User: The target is a DUF559 domain-containing protein from the Bacteroidota/Chlorobiota group, possibly just one domain of it. The binder is an antibody Fv.

Target sequence: MNNKIIPYNPKLKEFARTLRKNSTLNEVLLWKRIKNKAFGVEFHRQVPMLEYIVDFYCHELKLAIEVDGNIHDFSYLEDAQRQGEIEKYGVKFIRFSNEEIKYNMFSVILALDEKIKELQMEQEEVPSDPTKEE

Starting antibody: VH: QVQLQQWGAGLLKPSETLSLTCGVYGESVSRYSWSWVRQPPGKRLEWIGEISGSGSTNYHPSLKSRVTISLDMSKNQFSLNLTSVTAADTAVYFCARIRGNYLKRFDPWGQGTLVTVSS VL: DIQMTQSPSFVSASVGDRVTITCRASQGVLYSLAWYQQKPGKAPKLVIYAADDLQSGVPSRFSGSGSGTEFTLTISSLQPEDFATYYCQHGLKGYSFGQGTKLEIK

Computed backbone of the complex, before any changes:
């Protein structure tokens, strides 16, 4: 696992505050399901990383959740460069559409629970030194 | 390093369609968002529109009815079509890469193509 | 639309001078502000982004400041290659550019 610190442009803090104040409906719906360690891990909203802000992030698992197709006060287009740059720091992504969150939250919760369990199992099975066959 | 090279016809008559292509070198076109920007002679830069690496577009409202920006993944290119041109569309046209999602800027730029629409 | 207004429109200066150019946005853009240098017949070149972050490869004599609605670009000691036109640009809710500031040799 990559232990590098994930830097971010500190100017993004003000954007992140604005995004939290102006959450979309689908962000609110998903947040209500994941907050308060509902899946046994802590998530945070609108987390700056590098030159970007991710929608939800669990530090323990390095798991980012993105809601695709969101409309905010600030317009932007999705690009794969954002995800690829952040993944180099060991962050994993799971993505949900607005339609999934709005109309099929059951599938969203199942996929998220499966991903979290998968990542928790990977952490338990990784030895501290791979050259020691334990 | 990403480099951009652009090409297309530079002399048009009124009502024709402007068509420009931007080749992307050093990175996949799918990894960034891309933009077209124009500069009429002696005037400020004007943003035309943008396309994400997944094909989503956003156009300046004043041009939206005439503009199409497209990706060609097999050639690693993106293009601009502007229909029904008039003399007011005479400008130098630039392609550019978009960086960031909340601290947006253009880097790098293509070399520019002068498009003249005769009167 | 967020309108960008630069001042002055024109600067006549000598090599070694300190020059400051101002950009004002009609609405707050937080730190979403970039500065470009453009020489005749060439594409613009990014100088500053995020109001005050220096683009890689740009000399440290260039600096930016400001947030919200008022921004400045400063060149601390002009060099011959700095004579060009400078544009500011916001990237909040679309994009727009200032009208430009032409910097000429005195």
């Amino acid at each position: 696992m990559n232990n590098k610190i994930i830097p971010y442009n500190p100017k993004l803090k003000e954007f992140a505050r604005t995004l939290r104040k102006n959450s979309t409906l689908n962000e609110v719906l998903l947040w209500k399901r994941i907050k308060n360690k509902a899946f046994g891990v802590e998530f945070h909203r609108q987390v700056p990383m590098l030159e970007y802000i991710v929608d939800f992030y669990c530090h323990e698992l390095k798991l980012a959740i993105e809601v695709d197709g969101n409309i905010h006060d600030f317009s932007y287009l999705e690009d794969a460069q954002r995800q690829g740059e952040i993944e180099k720091y060991g962050v994993k992504f799971i993505r949900f559409s607005n339609e999934e969150i709005k109309y099929n939250m059951f599938s969203v919760i199942l996929a998220l629970d499966e991903k979290i369990k998968e990542l928790q199992m990977e952490q338990e099975e990784v030895p501290s030194d791979p050259t020691k066959e334990e | 390093q990403v480099q951009l090279q652009q090409w297309g016809a530079g002399l048009l008559k009124p009502s024709e369609t402007l068509s420009l292509t931007c080749g992307v070198y050093g990175e996949s076109v799918s990894r960034y968002s891309w933009s077209w920007v124009r500069q009429p002679p002696g005037k400020r830069l004007e943003w035309i529109g943008e396309i994400s690496g997944s094909g989503s577009t956003n156009y300046h409202p004043s041009l939206k009815s005439r503009v199409t920006i497209s990706l060609d993944m097999s050639k690693n290119q993106f293009s601009l079509n502007l229909t029904s041109v008039t003399a007011a569309d005479t400008a130098v046209y630039f392609c550019a890469r978009i960086r960031g999602n909340y601290l947006k800027r253009f880097d790098p730029w293509g070399q520019g193509t002068l498009v003249t629409v005769s009167s | 639309d967020i309108q960008m207004t630069q001042s002055p429109s024109f600067v006549s200066a000598s090599v070694g001078d300190r020059v400051t150019i101002t950009c004002r946005a009609s609405q707050g853009v937080l730190y979403s502000l970039a500065w470009y240098q453009q020489k005749p017949g060439k594409a613009p070149k990014l100088v500053i982004y995020a109001a005050d972050d220096l683009q890689s490869g740009v000399p440290s004599r260039f600096s930016g400041s400001g947030s919200g609605t008022e921004f400045t670009l400063t060149i601390s000691s002009l060099q011959p290659e700095d004579f060009a036109t400078y544009y500011c640009q916001h990237g909040l809710k679309g994009y727009s550019f200032g009208q430009g500031t032409k910097l000429e040799i005195k």

Where is the site?

Expert: It spans the target's helical residues between Lys11 and Leu19, the Glu51 to Ile53 segment, and the loop from Asp73 to Asp79 with the following helix. Numbering is sequential along each chain, not an antibody scheme. All structures and binding effects here are predicted, and none is measured.

User: The first round combines heavy-chain Y32L and N101R with light-chain D53I. The old residues touch target Gln81, Tyr52, and Asn9 with Lys11, respectively. What happens?

Expert: The set is predicted to weaken binding, and no reliable pose emerges. Losing the aspartate's salt bridge to target Lys11 may contribute, but the effects cannot be separated.

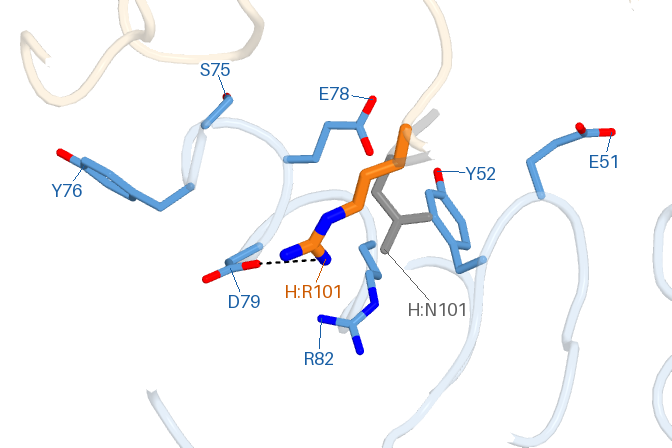
Heavy-chain N101R near target Glu51, Tyr52 and Tyr76, with the old side chain gray, the new one orange and target residues blue. In every panel, a dashed line is a polar contact in that particular model; only those that persist from model to model count as bonds in the text.

User: What about heavy-chain R31N? The arginine sits near the like charge of target Lys88.

Expert: It scores level with the start, which remains the current lead. The pose shifts, and the asparagine grazes target Ala80, Arg82 and Gln83. Any repulsion apparently costs little.

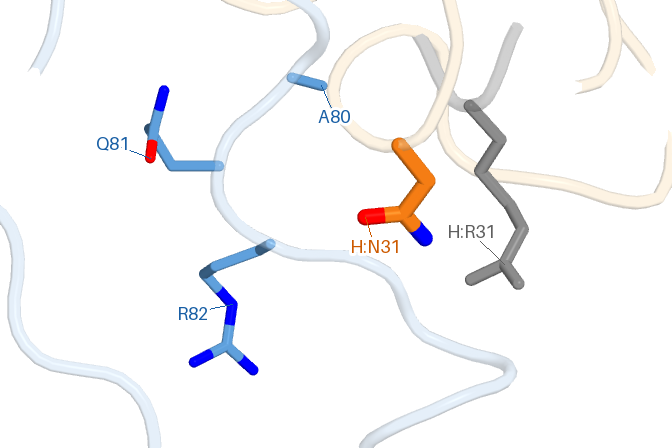
Heavy-chain R31N with target Ala80, Gln81 and Arg82.

User: Heavy-chain Tyr102, in CDR-H3, rests against target Phe15, Leu19, Ile53 and Phe74. How does Y102M fare?

Expert: Predicted affinity is about unchanged, so tyrosine stays. Methionine keeps those contacts and reaches target Leu12, suggesting that this hydrophobic patch does not require a ring.

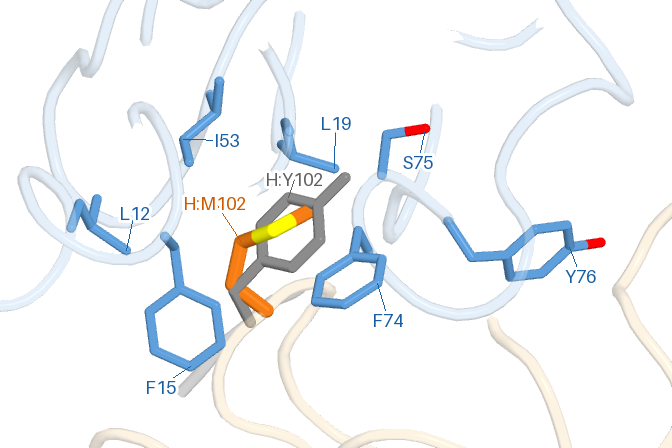
Heavy-chain Y102M among target Leu12, Phe15, Leu19, Ile53 and Phe74.

User: And heavy-chain K104S, where the lysine has no consistent partner?

Expert: Predicted binding hardly moves, and the current lead stands. Serine only brushes target Leu77, so neither residue seems to contribute much.

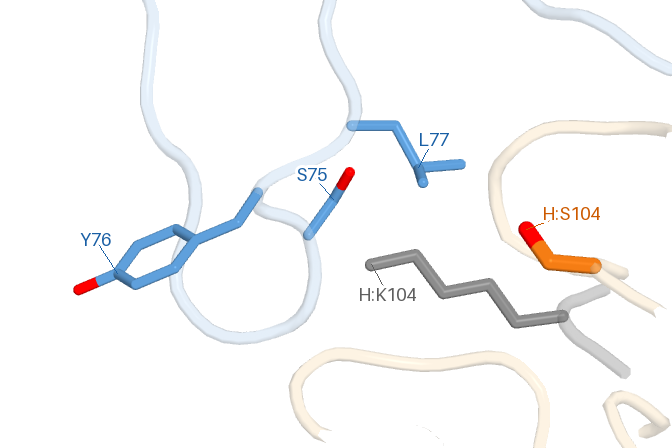
Heavy-chain K104S beside target Ser75, Tyr76 and Leu77.

User: Heavy-chain Asn58, in CDR-H2, lightly touches target Leu77. What does N58L do?

Expert: This substitution is expected to enhance affinity and gives the current lead. Leucine lies against target Tyr76, plausibly burying nonpolar surface. Heavy-chain Arg31 also meets target Gln81, and light-chain Ser32 meets target Phe15.

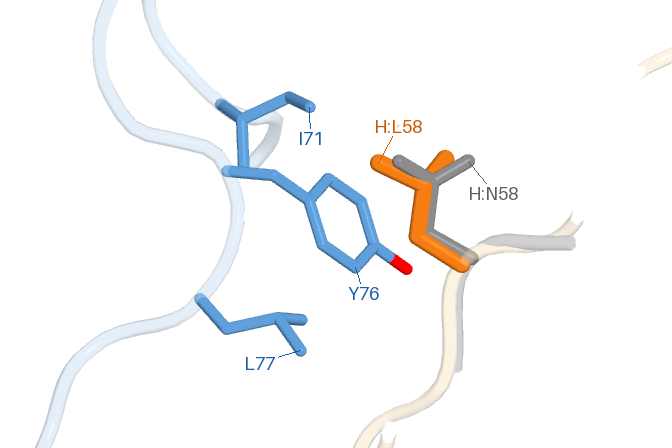
Heavy-chain N58L with target Ile71, Tyr76 and Leu77.

User: Next come heavy-chain L58N, N101W and K104L. Beforehand, Leu58 contacts target Tyr76, Asn101 contacts target Tyr52, and Lys104 skims target Ser75 and Tyr76.

Expert: The combination scores above the current lead and replaces it. Tryptophan nestles among target Tyr52, Tyr76, Leu77 and Arg82, hydrogen bonding through its backbone to Tyr76 and also to Leu77's backbone. The new leucine and the backbone of light-chain Gly91 engage target Tyr76, while the restored asparagine touches target Leu77. A closer grip on this loop probably helps, though no substitution is isolated.

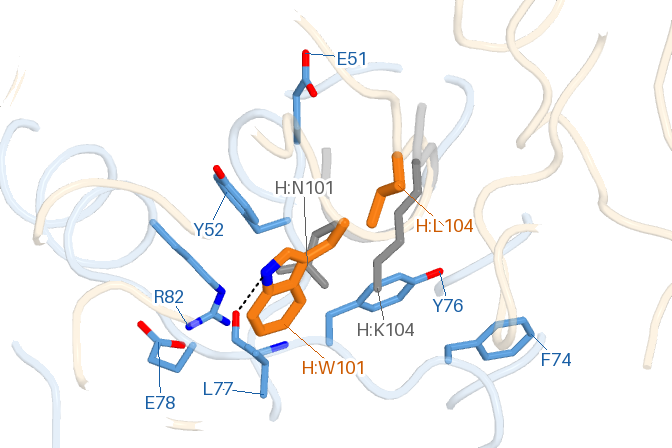
Heavy-chain N101W and K104L with target Tyr52, Tyr76, Leu77 and Arg82.

User: With heavy-chain Leu104 against target Tyr76, what does L104Y bring?

Expert: It is predicted to weaken binding sharply and is dropped. The pose shifts, the tyrosine meets target His72 instead, and heavy-chain Arg31 loses its bonds to target Gln81 and Glu85. The rigid ring may not fit where lysine, serine and leucine do.

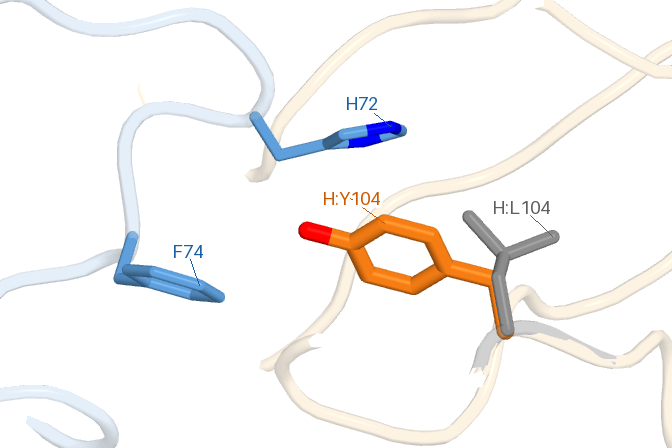
Heavy-chain L104Y near target His72 and Phe74, with the old binder overlaid on the new pose.

User: What of heavy-chain Y32F and R105K with light-chain D52N? The tyrosine touches target Gln81, while the arginine and aspartate form salt bridges with target Glu51 and Lys11, respectively.

Expert: Together they are expected to reduce affinity, so none is kept. Phenylalanine still contacts target Gln81, but the shorter lysine finds no stable partner, and asparagine offers target Lys11 only a hydrogen bond. The lost charge pairs are a plausible cause.

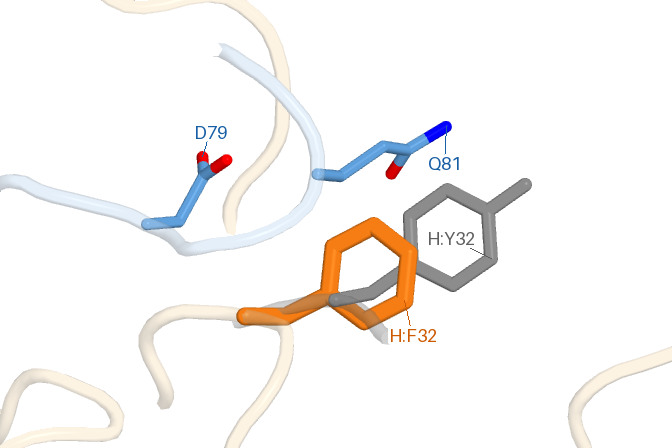
Heavy-chain Y32F beside target Asp79 and Gln81.

User: Light-chain Leu92, in CDR-L3, sits against target Phe15 and Phe74. How does L92A compare?

Expert: It is predicted to strengthen binding and becomes the current lead. Alanine retains only target Phe74, which light-chain Leu30 now reaches too. Light-chain Tyr31 gains target Glu14 and heavy-chain Trp101 gains target Glu78, though a few other contacts lapse. The smaller side chain may let neighboring loops settle closer.

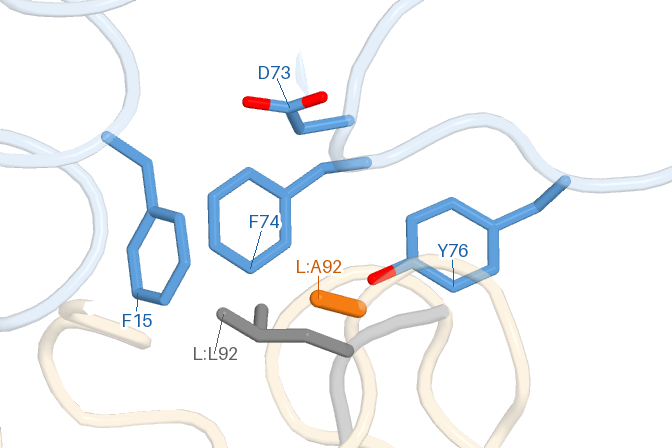
Light-chain L92A with target Phe15, Asp73, Phe74 and Tyr76.

User: Consider heavy-chain W101R and L104S with light-chain Y31I. The tryptophan spans target Tyr52, Tyr76 to Glu78, and Arg82. The leucine touches target Tyr76, and the tyrosine covers target Lys11, Glu14 and Phe15.

Expert: This design scores far below the current lead, with no dependable pose. Much packing surface is removed at once, and arginine might repel target Arg82, but the cause remains uncertain.

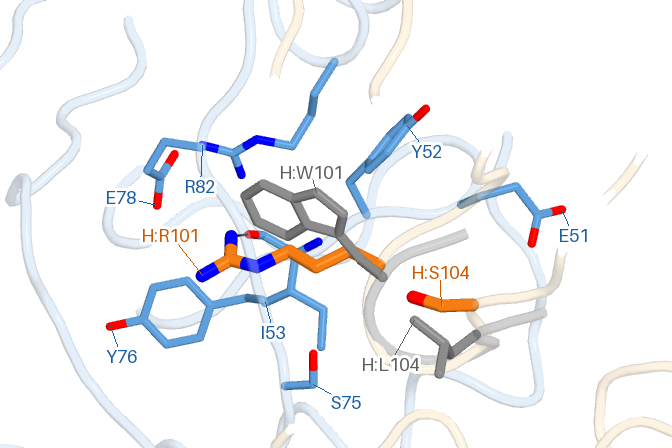
Heavy-chain W101R and L104S near target Tyr52, Tyr76 and Arg82.

User: How about heavy-chain Y32F, G100Y and W101Y? Tyr32 contacts target Gln81, Gly100 grazes target Glu51, and Trp101 bridges target Tyr52 and the Tyr76 loop.

Expert: The trio is expected to reduce affinity greatly and is discarded. Phenylalanine hardly reaches target Gln81. Heavy-chain Tyr100 presses on target Glu51 and Tyr52, while heavy-chain Tyr101 keeps only target Tyr76 and Leu77, without hydrogen bonds. Heavy-chain Arg105 loses its salt bridge, and heavy-chain Leu104 leaves target Tyr76. Crowding in CDR-H3 could be responsible.

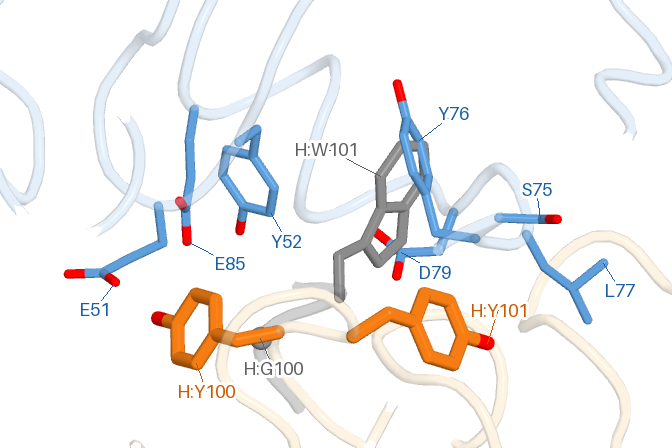
Heavy-chain W101Y and G100Y with target Glu51, Tyr52, Tyr76 and Leu77.

User: Another round joins heavy-chain S33P and W101N with light-chain A92L. The serine brushes target Leu77 and Asp79, the tryptophan holds the same contacts, and the alanine touches target Phe74.

Expert: Binding is predicted to weaken, leaving the current lead in place. Proline lies against target Leu77 and Asp79, and leucine against target Phe74, but asparagine reaches only target Tyr52 and Tyr76. Heavy-chain Leu104 and light-chain Gly91 both release target Tyr76. A looser hold on that loop may explain the result.

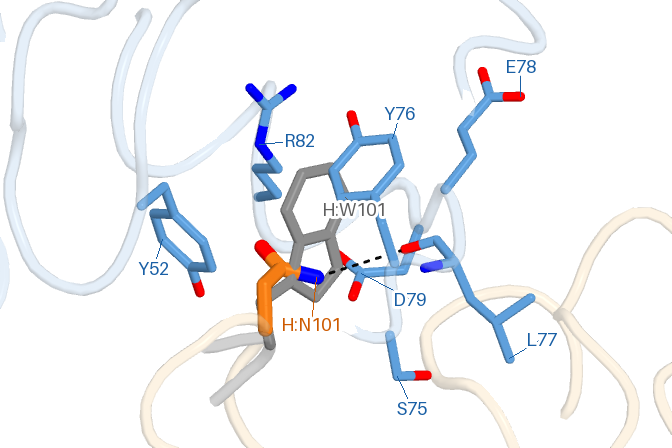
Heavy-chain W101N with target Tyr52, Tyr76, Leu77 and Arg82.

User: Heavy-chain Tyr102 now contacts target Leu12, Phe15, Leu19, Tyr52, Ile53, Phe74 and Tyr76. What does Y102G do?

Expert: It scores well below the current lead, a large drop, and yields no trustworthy pose. Glycine presumably leaves empty the hydrophobic patch that tyrosine or methionine fills, and may loosen the loop.

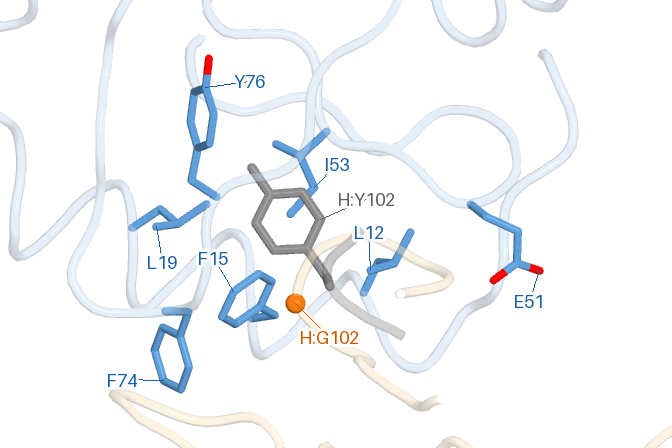
Heavy-chain Y102G amid target Leu12, Phe15, Leu19, Ile53 and Phe74.

User: And heavy-chain S33I, in CDR-H1, where serine lightly touches target Leu77 and Asp79?

Expert: The substitution is predicted to weaken binding greatly and is not kept. Isoleucine contacts target Leu77, light-chain Ala50 gains target Lys11, and light-chain Leu30 loses target Phe74. Branched bulk may fit poorly, but these modest changes do not explain so large a drop.

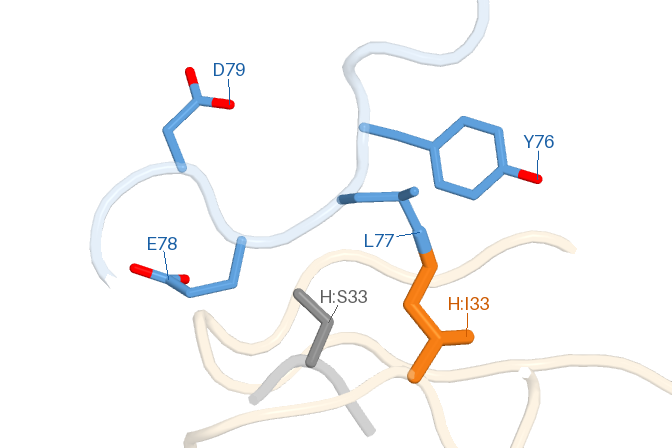
Heavy-chain S33I beside target Tyr76, Leu77, Glu78 and Asp79.

User: Which design is best overall?

Expert: The one carrying heavy-chain N101W and K104L with light-chain L92A. It scores far above the start, and its predicted interface is moderately confident.

Final antibody: VH: QVQLQQWGAGLLKPSETLSLTCGVYGESVSRYSWSWVRQPPGKRLEWIGEISGSGSTNYHPSLKSRVTISLDMSKNQFSLNLTSVTAADTAVYFCARIRGWYLLRFDPWGQGTLVTVSS VL: DIQMTQSPSFVSASVGDRVTITCRASQGVLYSLAWYQQKPGKAPKLVIYAADDLQSGVPSRFSGSGSGTEFTLTISSLQPEDFATYYCQHGAKGYSFGQGTKLEIK

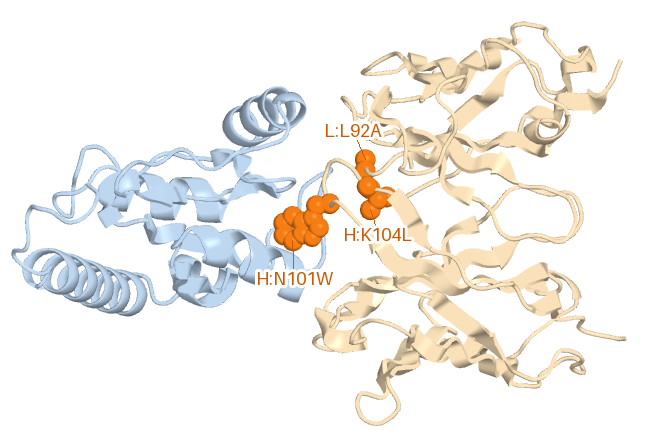
The final complex, with the target pale blue, the binder pale orange and side chains differing from the start as orange spheres.

User: So what does this target want from a binder?

Expert: The predictions favor a large hydrophobic side chain at heavy-chain 102, tyrosine or possibly methionine, filling the patch around target Phe15, Leu19, Ile53 and Phe74. They favor heavy-chain Trp101 and Leu104 gripping the target's Tyr76 loop, although that pair arrives together. Small alanine suits light-chain 92, leaving light-chain Leu30 and Tyr31 to cover the target's Phe15 helix.

The best design also pairs heavy-chain Arg105 with target Glu51, and light-chain Asp52 and Asp53 with target Lys11. These look worth preserving, though they change only in combinations.

The predictions argue against glycine at heavy-chain 102, tyrosine at heavy-chain 104 and isoleucine at heavy-chain 33. Less certainly, they disfavor replacing heavy-chain Trp101 or adding bulk at heavy-chain Gly100.